# Editing a minibinder against a Yersinia acyltransferase

The target was the RTX toxin-activating lysine-acyltransferase from Yersinia.

Target sequence: MIQGDNKVLLLESSEIQEIMGGVMLLTQRSPLHRAYLVSEWYQQIYPAITLNQFRYYTDEHGNPLAFCNWAFLSKKNMNEILSGERDIRKEDWQSGSNMFFPEMIAPYGHAKMMATDLRRNILSSRKGERVCAIRGQPNKQNSLAKPRVQWFKI

Starting binder sequence: MDIVTLTSEDYGMDALVPSDEVNEVLNPDDPDDVFFDSGADYPKAESEDGDPLDLFYDEDTDEWKVAPAN

The predicted pose of the binder on its target:
């Protein structure tokens, strides 16, 4: 049985709504993310926010700059998702110990800042582990297209 | 197929890339899909065993490639 960190503060509904709105604005600046169906967008973004498994970055005026989220997958769930057999589901996000980043969105050049924050504050206890993220523009003309996966060693 | 490690000072995380996919990582179709700086600050490359590799741009094929270091 895997339980989340009890020290993680849960967000209020209004905070979740604000983050969802900001992420929607970010995705409109990204050609890849503009191609998502609304249902795909929701499935890839919302569950992580409710679980506090995300980072959302704003400037000093509250304008959105970047967003990323992560899931902790069982080996079985990870294999099914990375093979392109299916998309991530809401029950997958805390199904195991294999860390996976479904969305990394930085349309204004903040990818390095985001990676630094993740390395220092989220990944610091995971040195030597392998994690992965979805990368690139999948071929949407082929419904069986395998997602492009990028692996990292922490 | 061999796995190579691409390291960038700016990321602090090592990318694990099949050797025949290095060009796709370093020359993506989407300019916003770059994990590493382009140009002169390209990442360092190592073999699975940690041996240094030469990372270079082959102008004849228009592709980034890796080879054993001399």
């Amino acid at each position: 049985m895997i339980q989340g960190d009890n020290k993680v503060l849960l967000l209020e509904s209004s905070e979740i709504q604000e983050i969802m709105g900001g992420v929607m604005l970010l995705t409109q600046r990204s050609p890849l993310h503009r191609a998502y169906l609304v249902s795909e967008w929701y499935q890839q973004i919302y569950p992580a926010i409710t679980l506090n498994q995300f980072r959302y970055y704003t400037d000093e005026h509250g304008n959105p700059l970047a967003f990323c989220n992560w899931a902790f997958l069982s080996k079985k769930n990870m294999n099914e998702i990375l093979s392109g057999e299916r998309d991530i589901r809401k029950e997958d996000w805390q199904s195991g110990s294999n860390m996976f980043f479904p969305e990394m969105i930085a349309p204004y050049g903040h990818a390095k800042m985001m990676a630094t924050d993740l390395r220092r504050n989220i990944l610091s206890s995971r040195k030597g582990e392998r994690v992965c993220a979805i990368r690139g523009q999948p071929n949407k003309q082929n419904s069986l297209a395998k997602p492009r996966v990028q692996w990292f060693k922490i | 197929m061999d796995i190579v490690t691409l390291t960038s000072e700016d990321y602090g995380m090592d990318a694990l890339v099949p050797s025949d996919e290095v060009n796709e990582v370093l020359n993506p179709d989407d300019p916003d899909d770059v994990f590493f700086d382009s140009g002169a600050d390209y990442p360092k490359a190592e073999s699975e065993d940690g041996d240094p590799l030469d990372l270079f741009y082959d102008e004849d094929t228009d592709e980034w490639k890796v080879a054993p270091a001399n």

All structures and binding outcomes here were computed, with no experimental measurements behind them.

## The binder's strand, helix and acidic loop

The first variant applied D14F and D33E to the starting template, and its predicted binding outlook was strongly negative. Binder D14 had made a backbone hydrogen bond with target K153, and binder D33 a salt bridge with target R135. The variant could not be placed reliably, so the cause remained unclear.

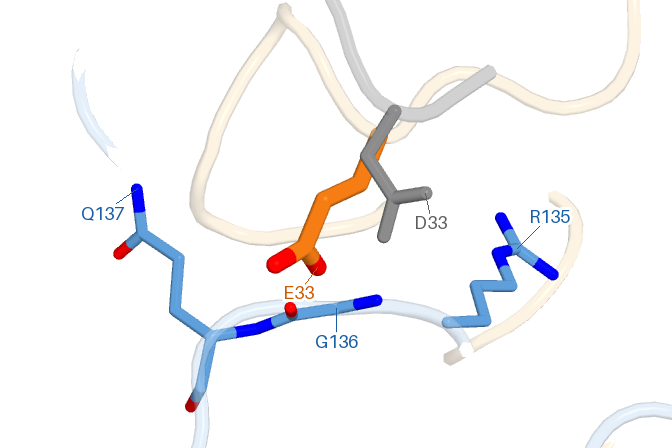
D33E, with the variant overlaid on the earlier pose, showing the old side chain in gray, the new in orange and target R135, G136 and Q137 in blue. Only one of the repeated predictions is pictured each time, with dashes for its possible hydrogen bonds; the text counts only contacts that most of the models share.

E24Q with D37S was predicted to be roughly neutral for binding. The binder's helix lost its salt bridge to target R148, and position 37 lost a marginal contact with target K112. Binder V34 reached target A111 and M114, perhaps compensating. Neither edit was kept.

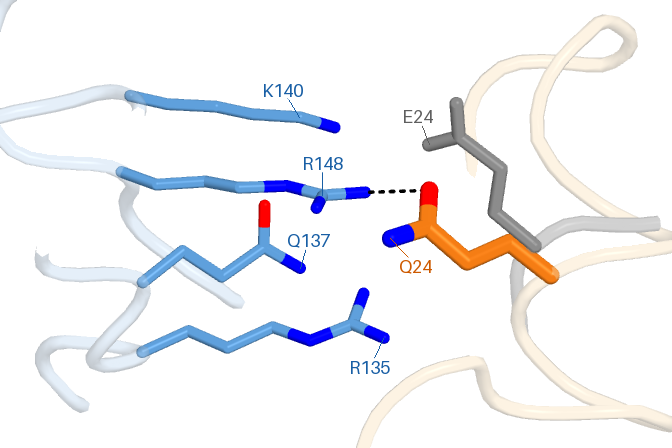
E24Q beside target R135, Q137, K140 and R148, with the old binder overlaid on the new pose.

Swapped into the template, F35L and P43T improved predicted binding, and both were carried forward. In the binder's loop, F35 had rested against target F152 alone, whereas L35 also reached M104, A133, R135 and Q150. The smaller, branched side chain may have fitted this largely nonpolar patch better. Position 43 made no lasting target contact before or after, though an indirect contribution could not be excluded.

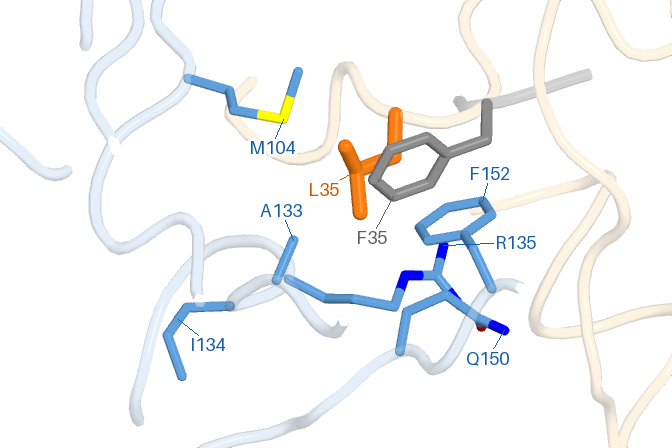
F35L among target M104, A133, I134, R135, Q150 and F152.

For D14H with D30E, the computed outlook was about neutral, and the template stayed unchanged. Binder H14 kept the backbone hydrogen bond to target K153 and also leaned against that residue, while position 30 lost only glancing contacts. A bond between backbones can survive a change of side chain, as it did here.

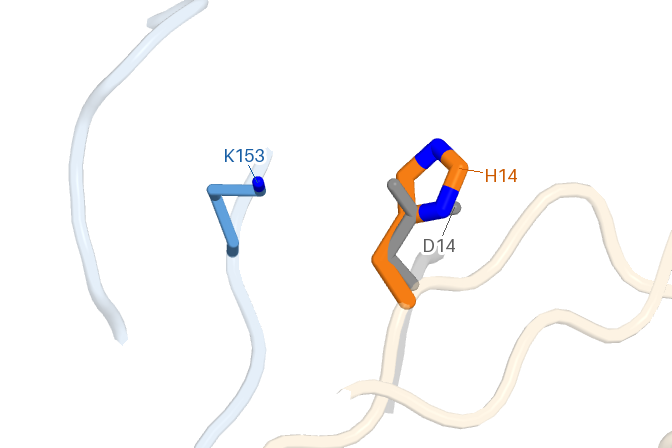
D14H beside target K153.

## Position 16 on the binder's strand

L16E with D33E was predicted to be unfavorable for binding. Binder L16 had nestled against target R130, W151, F152 and K153. Glutamate kept the backbone hydrogen bonds but traded that packing for a salt bridge to R130, possibly a poor exchange beside aromatic rings. Position 33 also lost its salt bridges to target R135 and R148, so either edit could have been responsible.

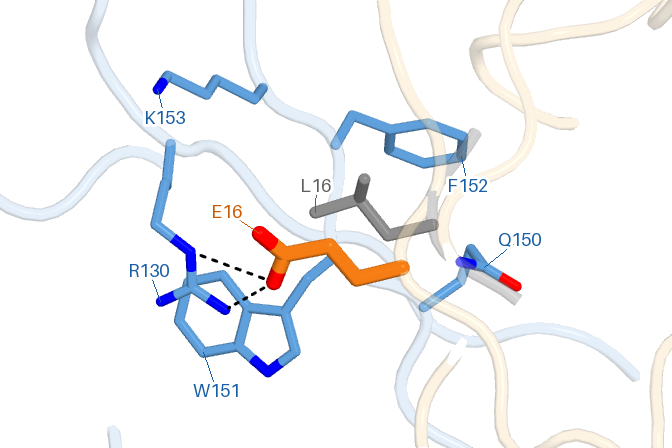
L16E beside target R130, Q150, W151, F152 and K153.

Introduced into the template, L16F and D37E greatly impaired modelled binding. Binder F16 retained leucine's contacts, while position 37 moved from target A111 to Q150 and F152, and binder D32 let go of target L32. These changes did not clearly explain so large a decline.

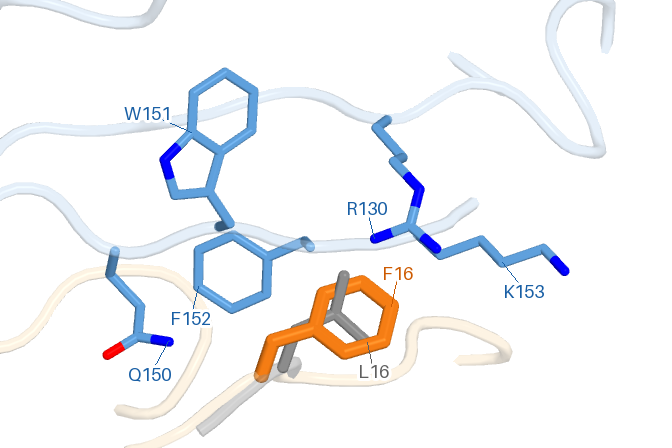
L16F beside target R130, Q150, W151, F152 and K153.

The predicted outlook for L16V with D41T was strongly negative. The shorter valine still reached target R130 and W151 but no longer F152 or K153. In the binder's loop, threonine removed the salt bridge from position 41 to target K112. Both losses plausibly mattered.

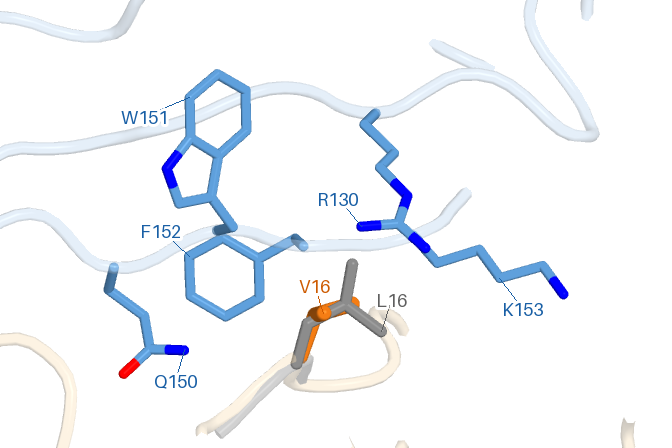
L16V beside target R130, Q150, W151, F152 and K153.

## The loop around position 35, and the strand

D33E with D37N was predicted to be highly favorable for binding, and this variant became the template. As the binder shifted, E33 kept a salt bridge to target R135, gave up the one to R148 and gained a backbone hydrogen bond with G136. Position 37 left target A111 to hydrogen-bond with Q150, a natural partner for asparagine's amide. Binder Y11 and M13 also gained contact with target R119.

D33E had already appeared in two poorer variants, so its value probably depended on the accompanying edit, or the gain came from D37N. No variant separated these possibilities.

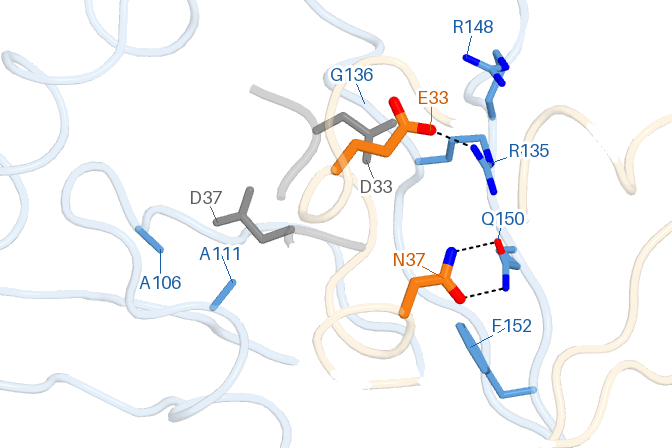
D33E and D37N with target A106, A111, R135, G136, R148, Q150 and F152.

Placed in this template, L35F and N37S sharply weakened predicted binding. Binder L35 had by now settled among target M104, M114, A115 and L118, and binder N37 had bonded to target Q150. The pose changed, and neither replacement held a steady contact. Phenylalanine may have been too bulky for that hydrophobic patch, or serine too short to reach its partner.

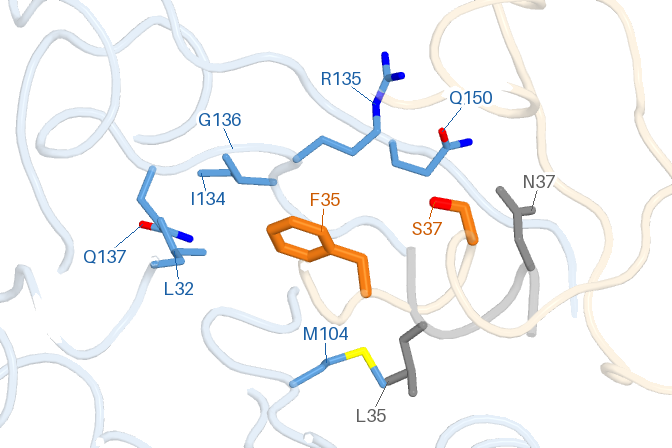
L35F and N37S with target L32, M104, I134, R135, G136, Q137 and Q150.

For L16A with V34T, the computed outlook was strongly negative. No dependable pose emerged, leaving only the old contacts as a guide. Alanine removed most of the side chain that had lain against target W151 and its neighbors. Threonine put a hydroxyl where binder V34 had met target R135, Q150 and F152. Lost nonpolar packing was a plausible cause.

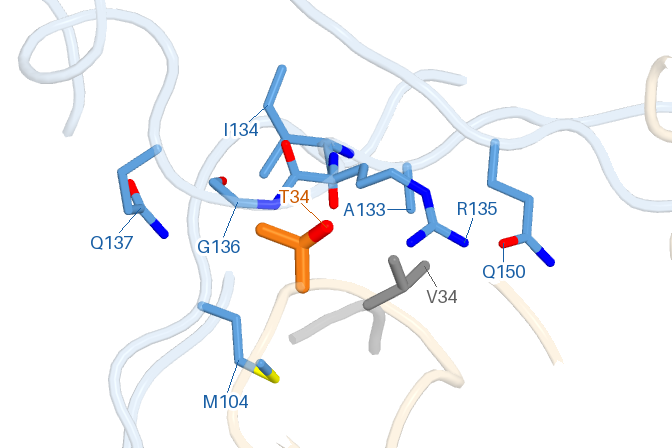
V34T near target M104, A133, R135 and Q150, with the variant overlaid on the earlier pose.

L16F with S38T was predicted to be highly unfavorable for binding. Both positions kept their partners, including target A111 and K112 at position 38, so local contacts offered no explanation. Elsewhere, binder E33 lost its salt bridge to target R135 and binder F36 left target A115, suggesting that added bulk might have disturbed the loop.

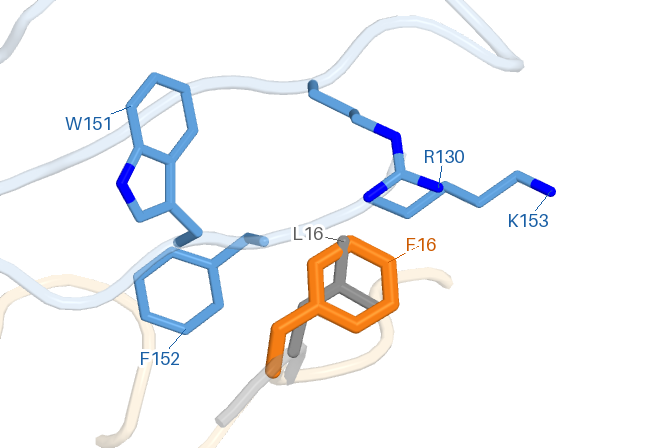
L16F beside target R130, W151, F152 and K153.

Swapped into the template, E33Q and S38E greatly reduced expected binding. Uncharged Q33 could not form the salt bridge and only grazed target R135 and G136 in a shifted pose. Binder E38 stayed against target A111 but lost K112, despite their opposite charges. An acid's placement seemed to matter more than its mere presence in the loop.

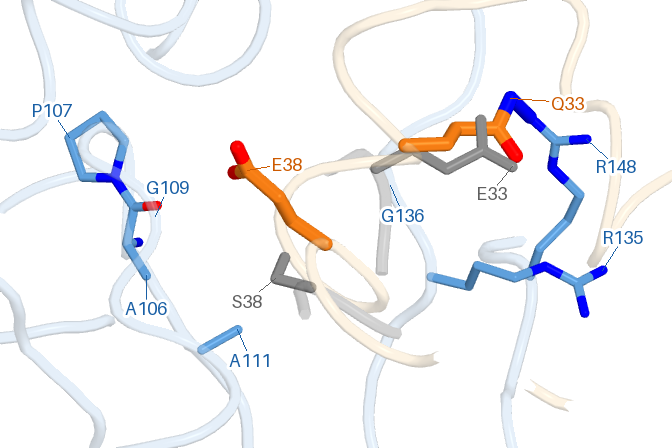
E33Q and S38E near target A111, R135, G136 and R148, with the old binder overlaid on the new pose.

## The helix, the strand and the loop before it

The predicted outlook for E24L with V25H was strongly negative. Leucine removed the binder helix's salt bridges to target R135 and R148, and the binder shifted. New hydrogen bonds joined L24 to target R148 and H25 to target R135 and Q150, but apparently did not make up for the lost charge pairing and lost packing elsewhere.

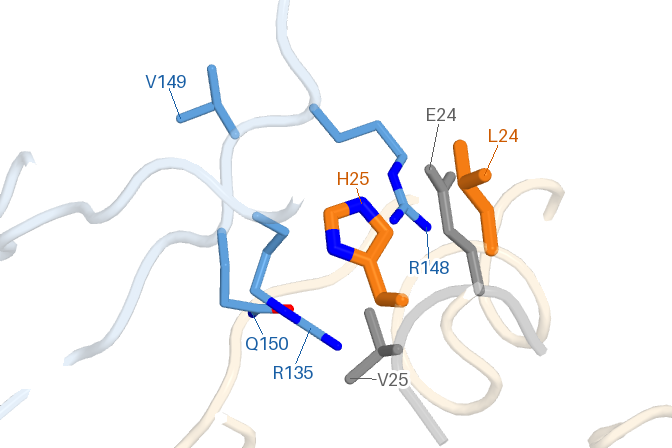
E24L and V25H near target R135, R148, V149 and Q150, with the old binder overlaid on the new pose.

L16R with E24M was computed to be highly unfavorable for binding. The complex could not be modelled with confidence. Arginine may have been repelled by target R130 and K153, and methionine lacked the charge that had paired binder E24 with target R135 and R148.

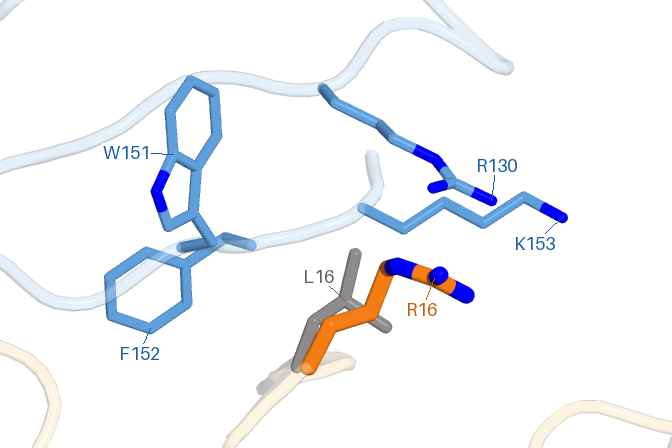
L16R near target R130, W151, F152 and K153, with the variant overlaid on the earlier pose.

Added to the template, G12K and D14V severely impaired predicted binding. Binder G12 had only brushed target K127 and I154, and D14 had paired with target K153 through its backbone. With no trustworthy pose, the reason was uncertain, although the edits both removed a flexible glycine and made the binder more positive near a basic surface.

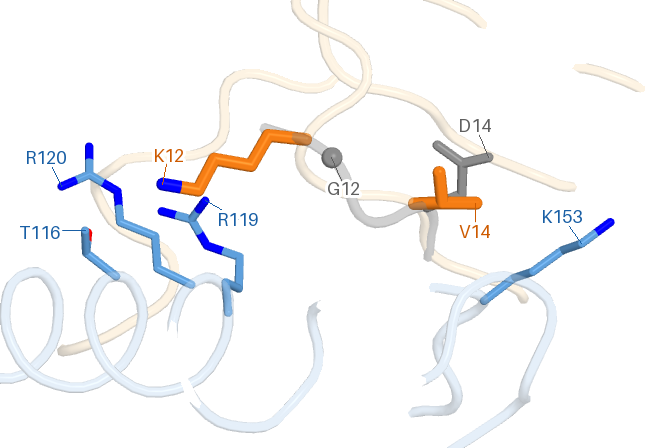
G12K and D14V near target T116, R119, R120 and K153, with the variant overlaid on the earlier pose.

For Y11H with M13F, the modelled outlook was strongly negative. Position 11 gave up its packing and backbone hydrogen bond with target R119, moving to K112 and A115. Binder F13 kept methionine's partners, but the pose shifted and binder E33 lost its salt bridge to target R135. Either edit might have driven that rearrangement.

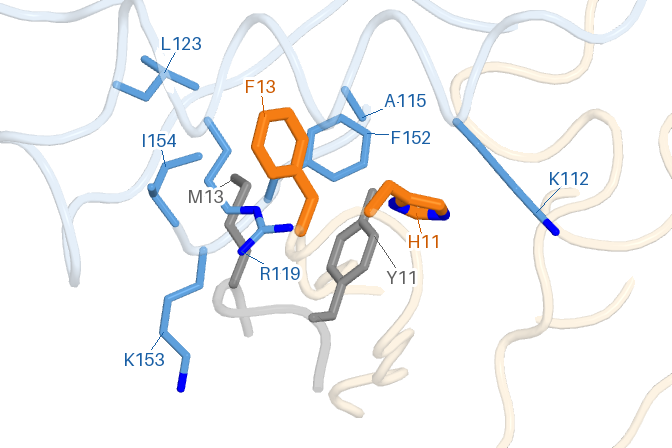
Y11H and M13F with target K112, A115, R119, L123, F152, K153 and I154.

## The interface as a whole

The best design carried D33E, F35L, D37N and P43T. It was predicted to bind far better than the starting binder, with a confidently modelled interface.

Final binder sequence: MDIVTLTSEDYGMDALVPSDEVNEVLNPDDPDEVLFNSGADYTKAESEDGDPLDLFYDEDTDEWKVAPAN

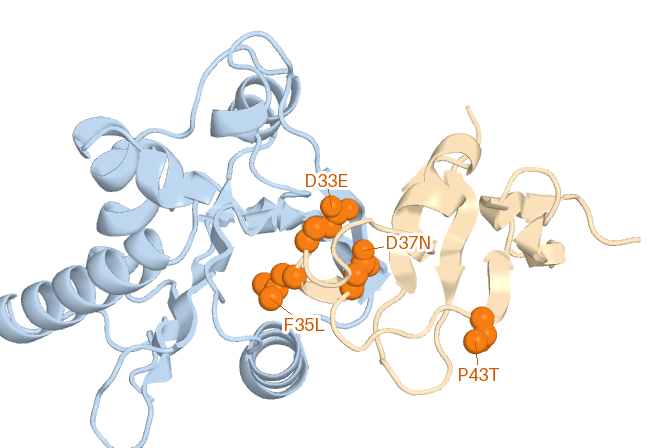
The final complex, with the target in pale blue, the binder in pale orange and the side chains changed by D33E, F35L, D37N and P43T as orange spheres.

The predictions favored a binder strand whose backbone paired with target K153 and W151 at positions 14 and 16, with leucine at 16. They also favored hydrophobic side chains in the loops: Y11 and M13 against target R119, V34 against F152, and L35 and F36 around A115 and L118. The preferred polar groups were glutamates at 24 and 33, facing target R135 and, for 24, R148, along with asparagine at 37 beside target Q150.

The predictions argued against restoring phenylalanine at 35, removing the charge at 33, or making position 16 smaller, aromatic or charged. Variants with hydrophobic residues at 14 or 24 also fared badly, whereas histidine and glutamine, respectively, were tolerated in earlier templates. Because every variant paired two edits, each of these single-position preferences remained an inference.